Scientist: The target is a tail protein from metagenomes, possibly just one domain of it: MASALNTEKIFSKIAIAMYDHDPGATTAIICSGDGGTTKNYVDMLSYGRFGVEAMLSVIGSSSGMTLLEIVACAATNFSSVVVVKTTGTIAADAVGDYAVLECTAEEIAQLATDNSAALRYAAARITCSNAGDECVVTYILAEPRFAYSGLTATTISA

The starting minibinder is: SRRRLRRLVMILAFLRSLKMALEFAREETDDGEDRRVIRDMLRVVERAIEVARAIVEEEKRRQ

Structure prediction before any mutation:
Amino acid sequence: MASALNTEKIFSKIAIAMYDHDPGATTAIICSGDGGTTKNYVDMLSYGRFGVEAMLSVIGSSSGMTLLEIVACAATNFSSVVVVKTTGTIAADAVGDYAVLECTAEEIAQLATDNSAALRYAAARITCSNAGDECVVTYILAEPRFAYSGLTATTISA
Amino acid sequence: SRRRLRRLVMILAFLRSLKMALEFAREETDDGEDRRVIRDMLRVVERAIEVARAIVEEEKRRQ
């Protein structure tokens, strides 16, 4: 029963989601195409690893992305967050400039303990220096917690 | 032309996200042959990123 190749694991274990981030503000805004109203987030009970890339796609006047964060929250409204990772202040001032962060579910679990909070959801939070700035934000998810448990074949119903 | 630049940036962002996804896959993979396949895919993606970056820079100069 030796599996010579385990390529199914590669593609069935990674998820990618791409979003337009259009904050319409200079405050920190959860990844959103509509100024923070519809928040794009991930359920970290389902994945063990979360990567974020934010790339500046539109520049307002003489400005750009100044901060990228991964934040976690107990709820999907992200009203009370814990910062998981941060770039600190950056100057992504040209179209195509980008920042990346990554975290693990274990890091979020430790922060949940440290903050006495149930931190289930995570998202990118981005600060731009001009309301006209826009980014392309990509979430990469890996190490699914509920991955298919058998590496031996399972019959797909048909 | 601003629409073209936005589209090119989207392509570049996608290629970079694919690079990160492959890096995550490499970290999850123990099999030597599978790791070699991922390495080869990364080489191709990294080359595509270099090309896309150059195209974005040229388009920026035309703006």
């Amino acid at each position: 029963m030796a599996s010579a190749l385990n390529t199914e694991k590669i593609f069935s274990k990674i998820a990618i989601a791409m979003y337009d981030h259009d904050p319409g503000a200079t405050t920190a805004i959860i990844c959103s195409g509509d100024g923070g109203t519809t928040k794009n987030y991930v359920d970290m009970l389902s994945y063990g690893r979360f990567g974020v890339e934010a790339m500046l796609s539109v520049i307002g006047s003489s400005s750009g992305m100044t901060l990228l964060e991964i934040v976690a929250c107990a709820a999907t409204n992200f009203s009370s967050v814990v910062v998981v990772k941060t770039t600190g202040t950056i100057a992504a001032d040209a179209v195509g400039d980008y920042a990346v962060l990554e975290c693990t579910a274990e890091e979020i679990a430790q922060l949940a303990t440290d903050n006495s909070a149930a931190l289930r959801y995570a998202a990118a939070r981005i600060t731009c220096s001009n309301a006209g700035d826009e980014c392309v934000v990509t979430y990469i998810l890996a190490e699914p917690r509920f991955a298919y448990s058998g590496l031996t074949a399972t019959t797909i119903s048909a | 032309s601003r629409r073209r630049l936005r589209r090119l940036v989207m392509i570049l962002a996608f290629l970079r996200s694919l690079k990160m996804a492959l890096e995550f896959a490499r970290e999850e993979t123990d099999d030597g042959e599978d790791r070699r396949v991922i390495r080869d895919m990364l080489r191709v993606v990294e080359r595509a990123i270099e090309v896309a970056r150059a195209i974005v820079e040229e388009e920026k100069r035309r703006q």

Colleague: Every structure and outcome here is a prediction, with no binding measurements behind it.

Scientist: The binder's L12, in its first helix, rests against the target's M55. What does L12R do?

Colleague: That mutant is predicted to bind more weakly. It cannot be placed reliably on the target, so its contacts are unknown. Probably a charged side chain is a poor substitute for leucine against a greasy methionine.

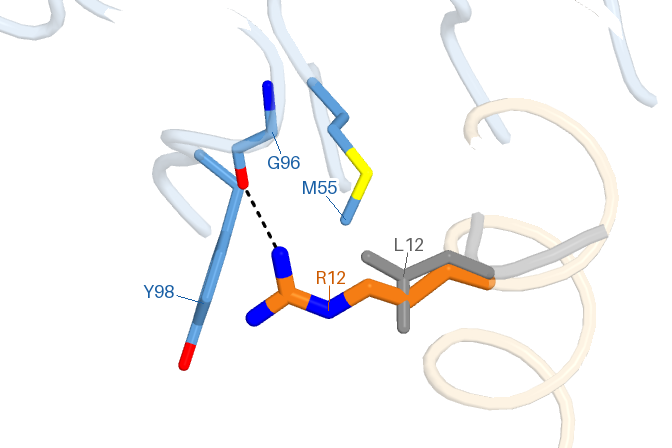
L12R is shown near target M55, G96 and Y98, with the old side chain gray, the new one orange and target residues blue. Each close-up shows one of several predicted models, with close polar atoms joined by dashes; the discussion ignores those that don't recur across predictions.

Scientist: Binder S17 lies against T138, on a target strand. How about S17E?

Colleague: The modelled interaction gets much weaker, and no trustworthy arrangement of the complex emerges. I suspect glutamate is too large for the spot, and its charge could also be unwelcome near the target's E53.

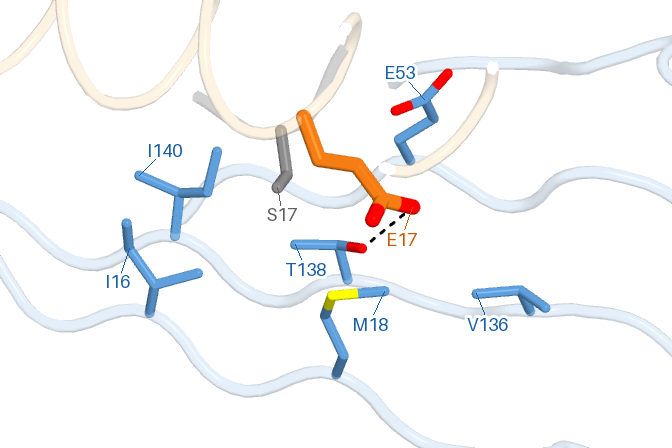
S17E is shown with target I16, M18, E53, V136, T138 and I140.

Scientist: The binder's A21 touches the target's I14 and I16. What happens with A21L?

Colleague: Predicted binding is far weaker, with the binder's position left uncertain. Leucine suits isoleucines chemically, but alanine may already fill the available space, so extra carbons would hold the helix away.

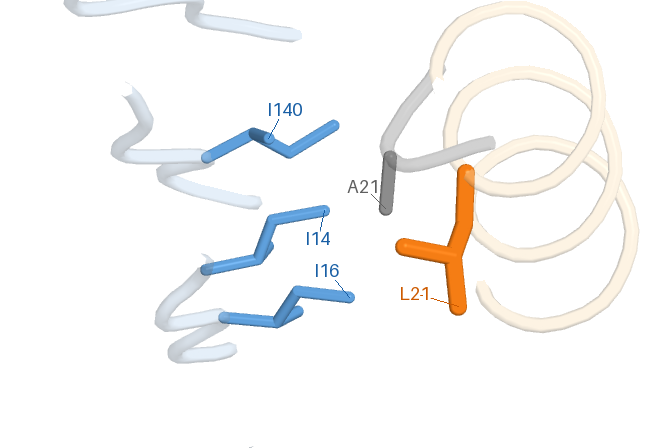
A21L appears beside target I14, I16 and I140.

Scientist: And A13V? That binder alanine sits against target M55 and V136.

Colleague: The mutant is expected to bind much more weakly. There is no dependable structure to read contacts from, but a close fit could leave no room for valine's branch. Valine also favors helices less than alanine does.

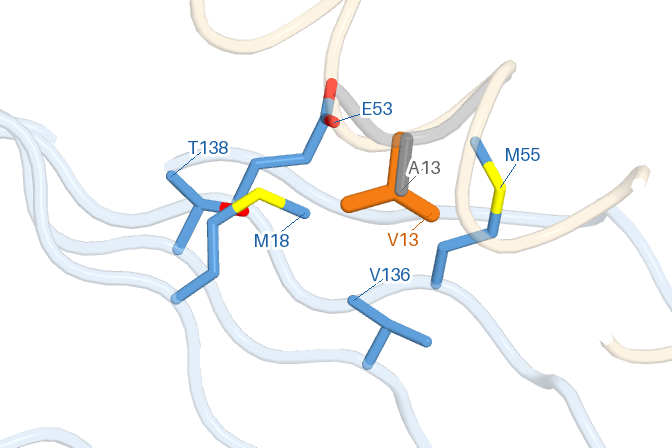
A13V is overlaid on the earlier design's pose, with target M18, E53, M55, V136 and T138.

Scientist: Binder M10 only grazes the target's M18 and V136. What about M10W?

Colleague: The modelled interaction gets stronger, making this the running best. Tryptophan lies against target M18, Y19, D20 and V136 and hydrogen-bonds to D20. The binder shifts: its F24 reaches target I14, while its R16, S17 and M20 lose touch with M55, T138 and G51, respectively. The broad ring probably covers surface that methionine leaves unused.

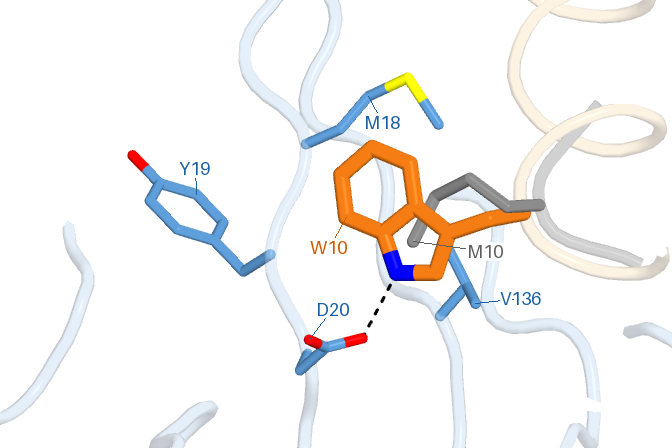
M10W is shown with target M18, Y19, D20 and V136.

Scientist: With W10 in place, binder R6 touches target V58 and forms a salt bridge with E134. What does R6K change?

Colleague: It is predicted to bind more tightly, so K6 joins W10 in the running best. Lysine keeps the same contact with V58 and the same salt bridge, so the contacts don't explain the gain.

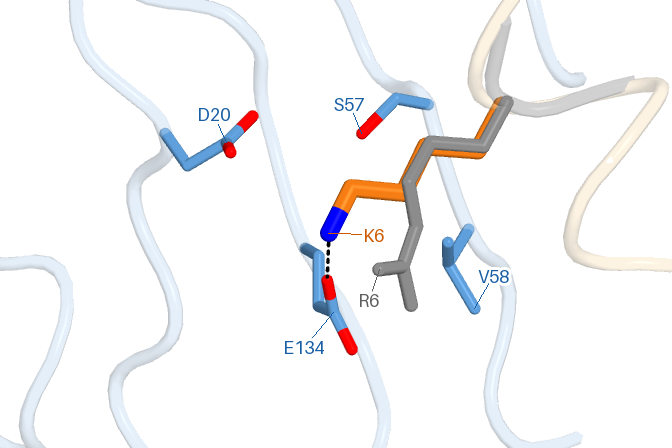
R6K appears with target D20, S57, V58 and E134.

Scientist: The binder's F24 now lies against target K13, I14 and A142. How does F24Y compare?

Colleague: Predicted binding is about the same, so F24 stays. Tyrosine keeps I14 and A142 but loses K13. The ring seems to do the useful work, with the hydroxyl adding no evident benefit.

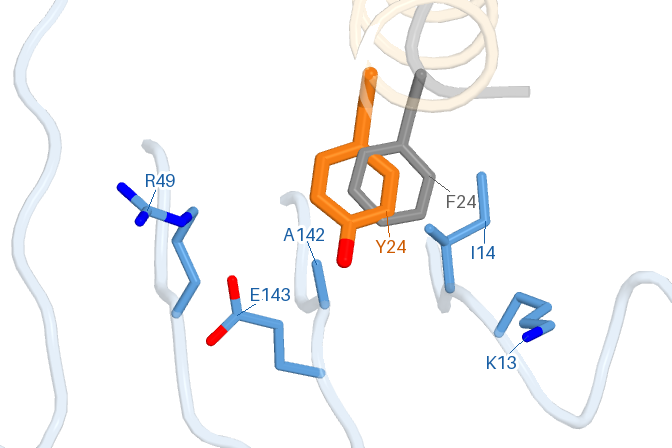
F24Y is shown among target K13, I14, R49, A142 and E143.

Scientist: Binder L5 leans on V95, in a target loop. What about L5E?

Colleague: The modelled interaction weakens. Glutamate still touches V95, and binder K6 gains a salt bridge with target D20 while W10 loses its hydrogen bond to that residue. Leucine's nonpolar shape likely fits against the valine better than a carboxylate does.

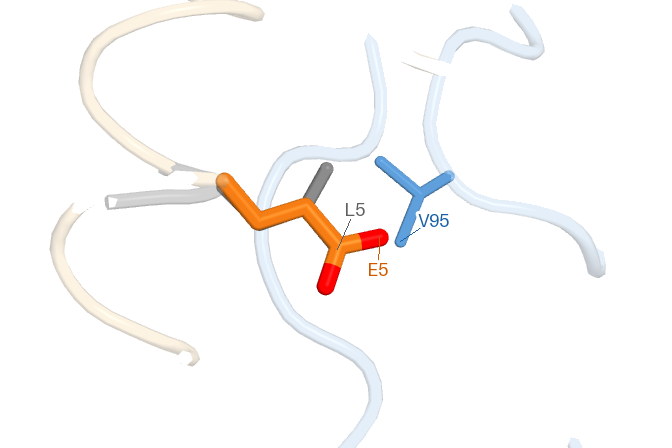
L5E appears next to target V95.

Scientist: In the running best, binder S17 touches the target's I16. What happens with S17G?

Colleague: This mutant is predicted to bind more tightly and becomes the running best, carrying W10, K6 and G17. Glycine only brushes target I16, T138 and I140, but binder M20 now meets G51 and V100, and K6 forms a salt bridge with D20. Glycine usually destabilizes a helix, yet here removing the side chain may let the helix settle closer and improve the fit of other residues.

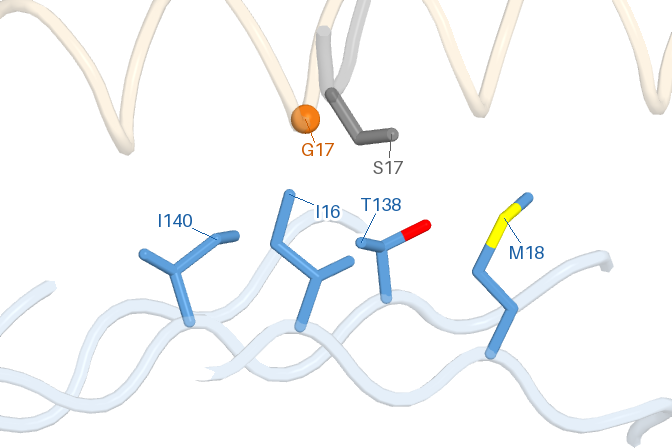
S17G is shown with target I16, M18, T138 and I140.

Scientist: Starting from that glycine and its light contacts with target I16, T138 and I140, what does G17Q do?

Colleague: The computed interaction becomes far weaker. Glutamine hydrogen-bonds to target E53 and touches T138, but the binder moves. Although its F24 picks up I14, its M20 loses G51 and V100, and its A21 loses I16. The new hydrogen bond apparently cannot pay for the disturbed packing.

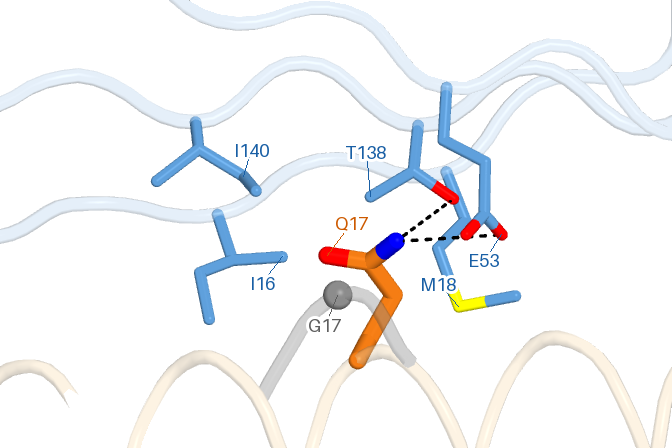
G17Q appears with target I16, M18, E53, T138 and I140.

Scientist: On the binder's second helix, V37 touches the target's own L5. How about V37D?

Colleague: There is no real change in predicted binding, and V37 is kept. Aspartate still touches that leucine. Tolerating such a different side chain suggests the contact is peripheral.

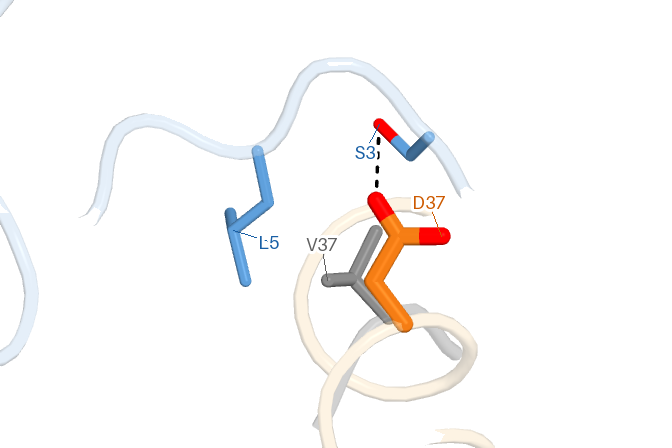
V37D is shown near target S3 and L5.

Scientist: Binder M20 lies across target G51, V100 and I140. What does M20I give?

Colleague: The modelled interaction holds roughly steady, so methionine remains. Isoleucine keeps V100 and I140 but misses G51. Either hydrophobic side chain seems able to cover this nonpolar patch.

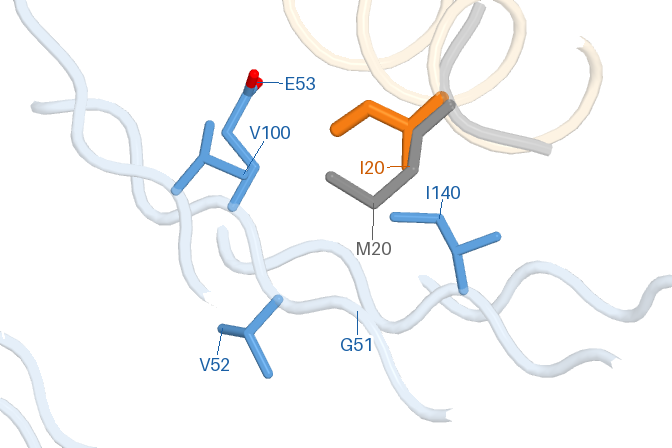
M20I appears with target G51, V52, E53, V100 and I140.

Scientist: In the running best, binder A13 rests on target V136. What about A13M?

Colleague: It is predicted to bind much more weakly. Methionine reaches target E53, M55, V136 and V137, but displaces the binder. Binder V9 gains V136 and F24 gains K13 and I14, while R16 loses its hydrogen bond to Y98 and M20 leaves G51 and V100. Methionine is unbranched and comfortable in helices, so size is the likeliest problem it shares with valine.

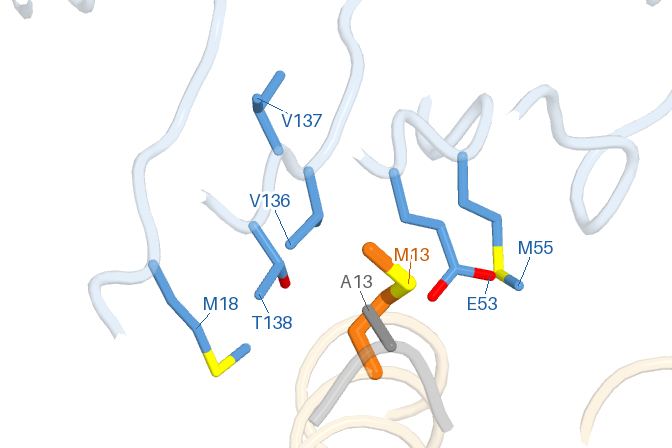
A13M is shown with target M18, E53, M55, V136, V137 and T138.

Scientist: Binder R2, near the start of the first helix, has no lasting contact with the target. What does R2A do?

Colleague: Expected binding is essentially unchanged, and R2 stays. Alanine makes no consistent contact either, so this side chain probably contributes little to the interface.

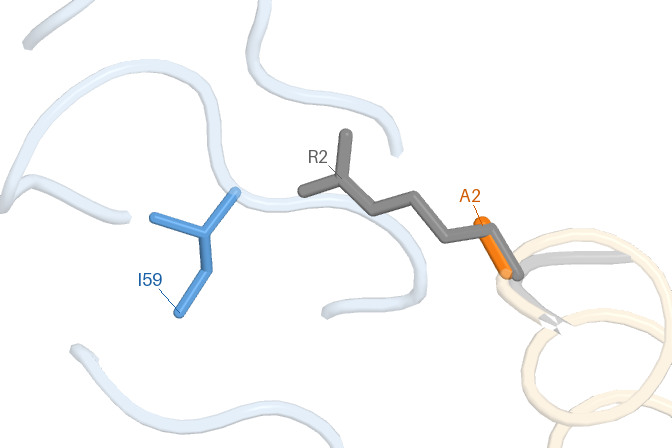
R2A appears near target I59.

Scientist: The binder's L18 just skims target I16. And L18F?

Colleague: The mutant is predicted to bind about as tightly as the running best, which keeps L18. Phenylalanine meets the target's F11. There seems to be room for a ring, but this aromatic contact brings no clear advantage.

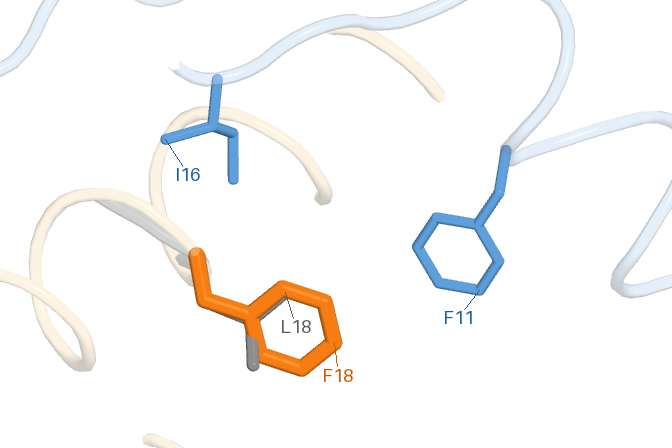
L18F is shown with target F11 and I16.

Scientist: What about G17V, where the binder's glycine lightly touches target I16, T138 and I140?

Colleague: The modelled interaction gets much weaker. Valine presses on target I16, M18 and T138, and the binder shifts. Its R2 gains a hydrogen bond to the I59 backbone and its F24 meets K13 and I14, but M20 loses G51 and V100, and A21 loses I16. Those losses match glutamine's. Since charged, polar and nonpolar side chains larger than serine all fare badly here, lack of space is the likely cause.

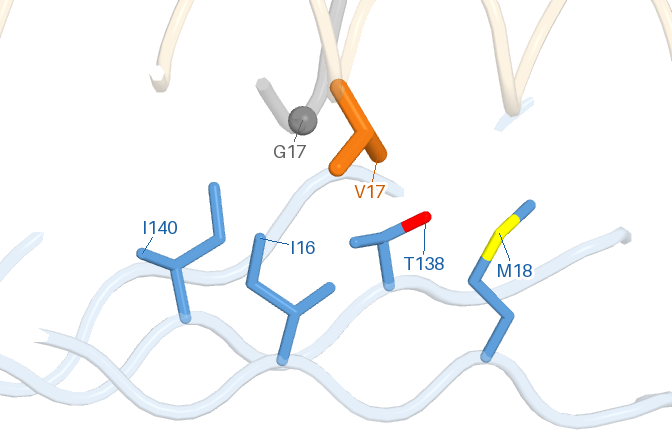
G17V appears with target I16, M18, T138 and I140.

Scientist: Binder L5 sits against target V95. How does L5Y fare?

Colleague: Predicted binding weakens sharply. Tyrosine still touches V95, and binder V9 now does too, but V9 loses M55. The salt bridges from binder K6 to target D20 and from R16 to E53 also disappear. The bulky ring may disturb how the helix sits. Together with L5E, this suggests that leucine's size and nonpolar character both matter.

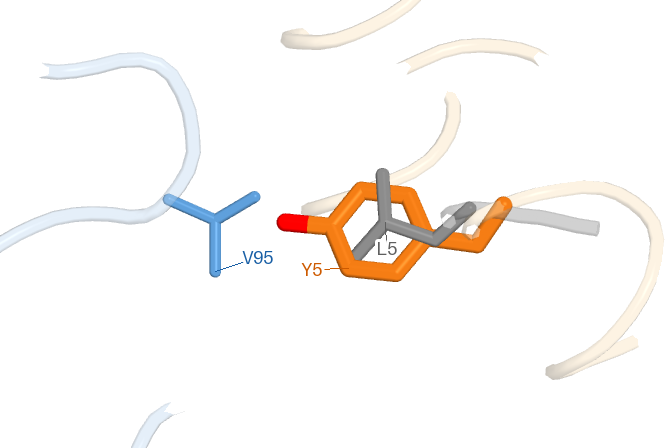
L5Y is shown beside target V95.

Scientist: Binder K6 forms salt bridges with target D20 and E134. What happens with K6E?

Colleague: The computed interaction hardly changes, and K6 is retained. Glutamate touches target V58 and sits near the like-charged E134, while binder L22 gains a contact with F11. The salt bridges therefore look dispensable, perhaps because water screens the charges here. Charge alone cannot explain lysine's earlier advantage over arginine.

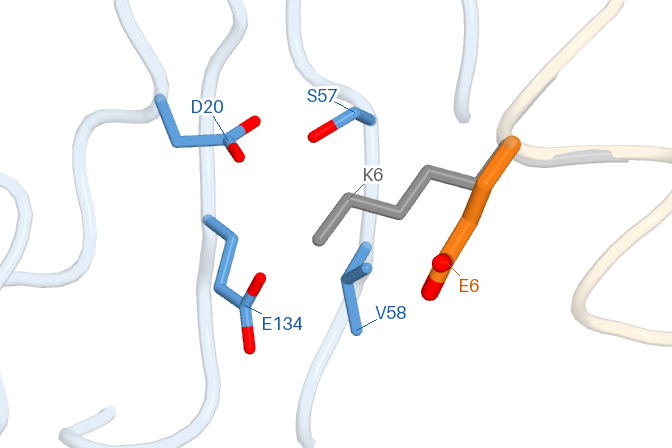
K6E appears with target D20, S57, V58 and E134.

Scientist: Binder M41, on the second helix, makes glancing contact with target I10. What does M41D do?

Colleague: Predicted binding stays about level, so M41 remains. Aspartate has no persistent target contact, and binder I38 loses its hold on I10. That these losses matter so little suggests a minor role for this part of the interface.

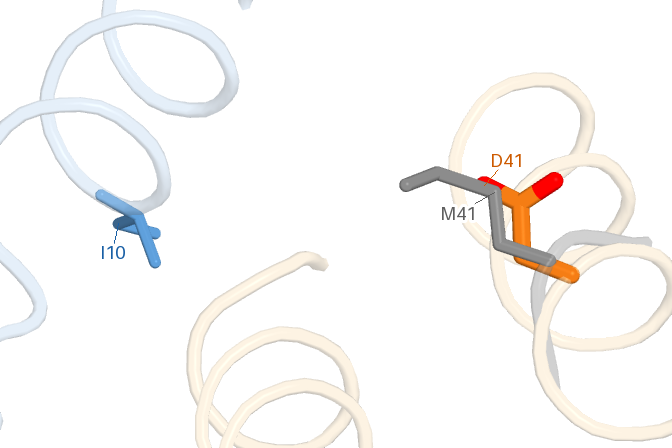
M41D is shown near target I10.

Scientist: Which design comes out best overall?

Colleague: The one carrying R6K+M10W+S17G. It is predicted to bind much more tightly than the starting design, and its modelled interface is a confident one. Its sequence is: SRRRLKRLVWILAFLRGLKMALEFAREETDDGEDRRVIRDMLRVVERAIEVARAIVEEEKRRQ

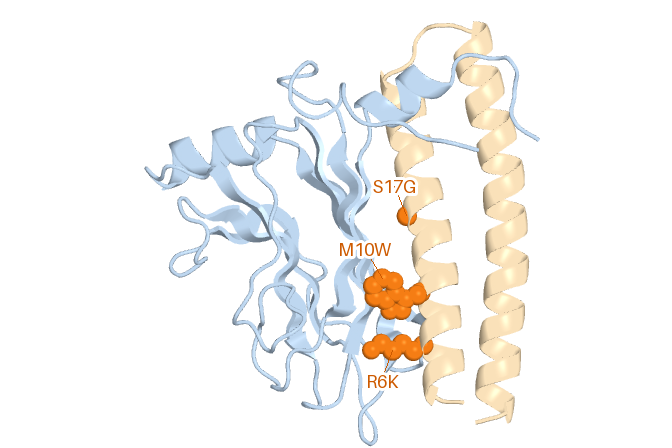
The final complex is shown with the target pale blue, the binder pale orange and the side chains that differ from the start as orange spheres.

Scientist: So what does this target want from a binder?

Colleague: The predictions favor a helix lying close against the target's strands, with very small residues where the two meet: alanine at binder positions 13 and 21, and glycine at 17. Around these, they favor hydrophobic side chains. Tryptophan at 10 covers target M18, Y19, D20 and V136, leucine at 5 meets V95, and leucine at 12 meets M55. Position 20 takes methionine or isoleucine against V100 and I140, and position 24 takes phenylalanine or tyrosine against A142.

The model also has binder V9 on target M55 and S57, F14 on M18, R16 pairing with E53 and hydrogen-bonding to Y98, and E27 pairing with R49, though no substitution tests those positions. Lysine is favored over arginine at binder position 6, yet a positive charge there appears optional. Positions 2, 18, 37 and 41 tolerate the substitutions tried.

What the predictions disfavor is added bulk at binder positions 13, 17 and 21, glutamate or tyrosine at 5, and arginine at 12. A larger side chain seems to pay only where there is unused surface to cover without crowding the helix away from the target.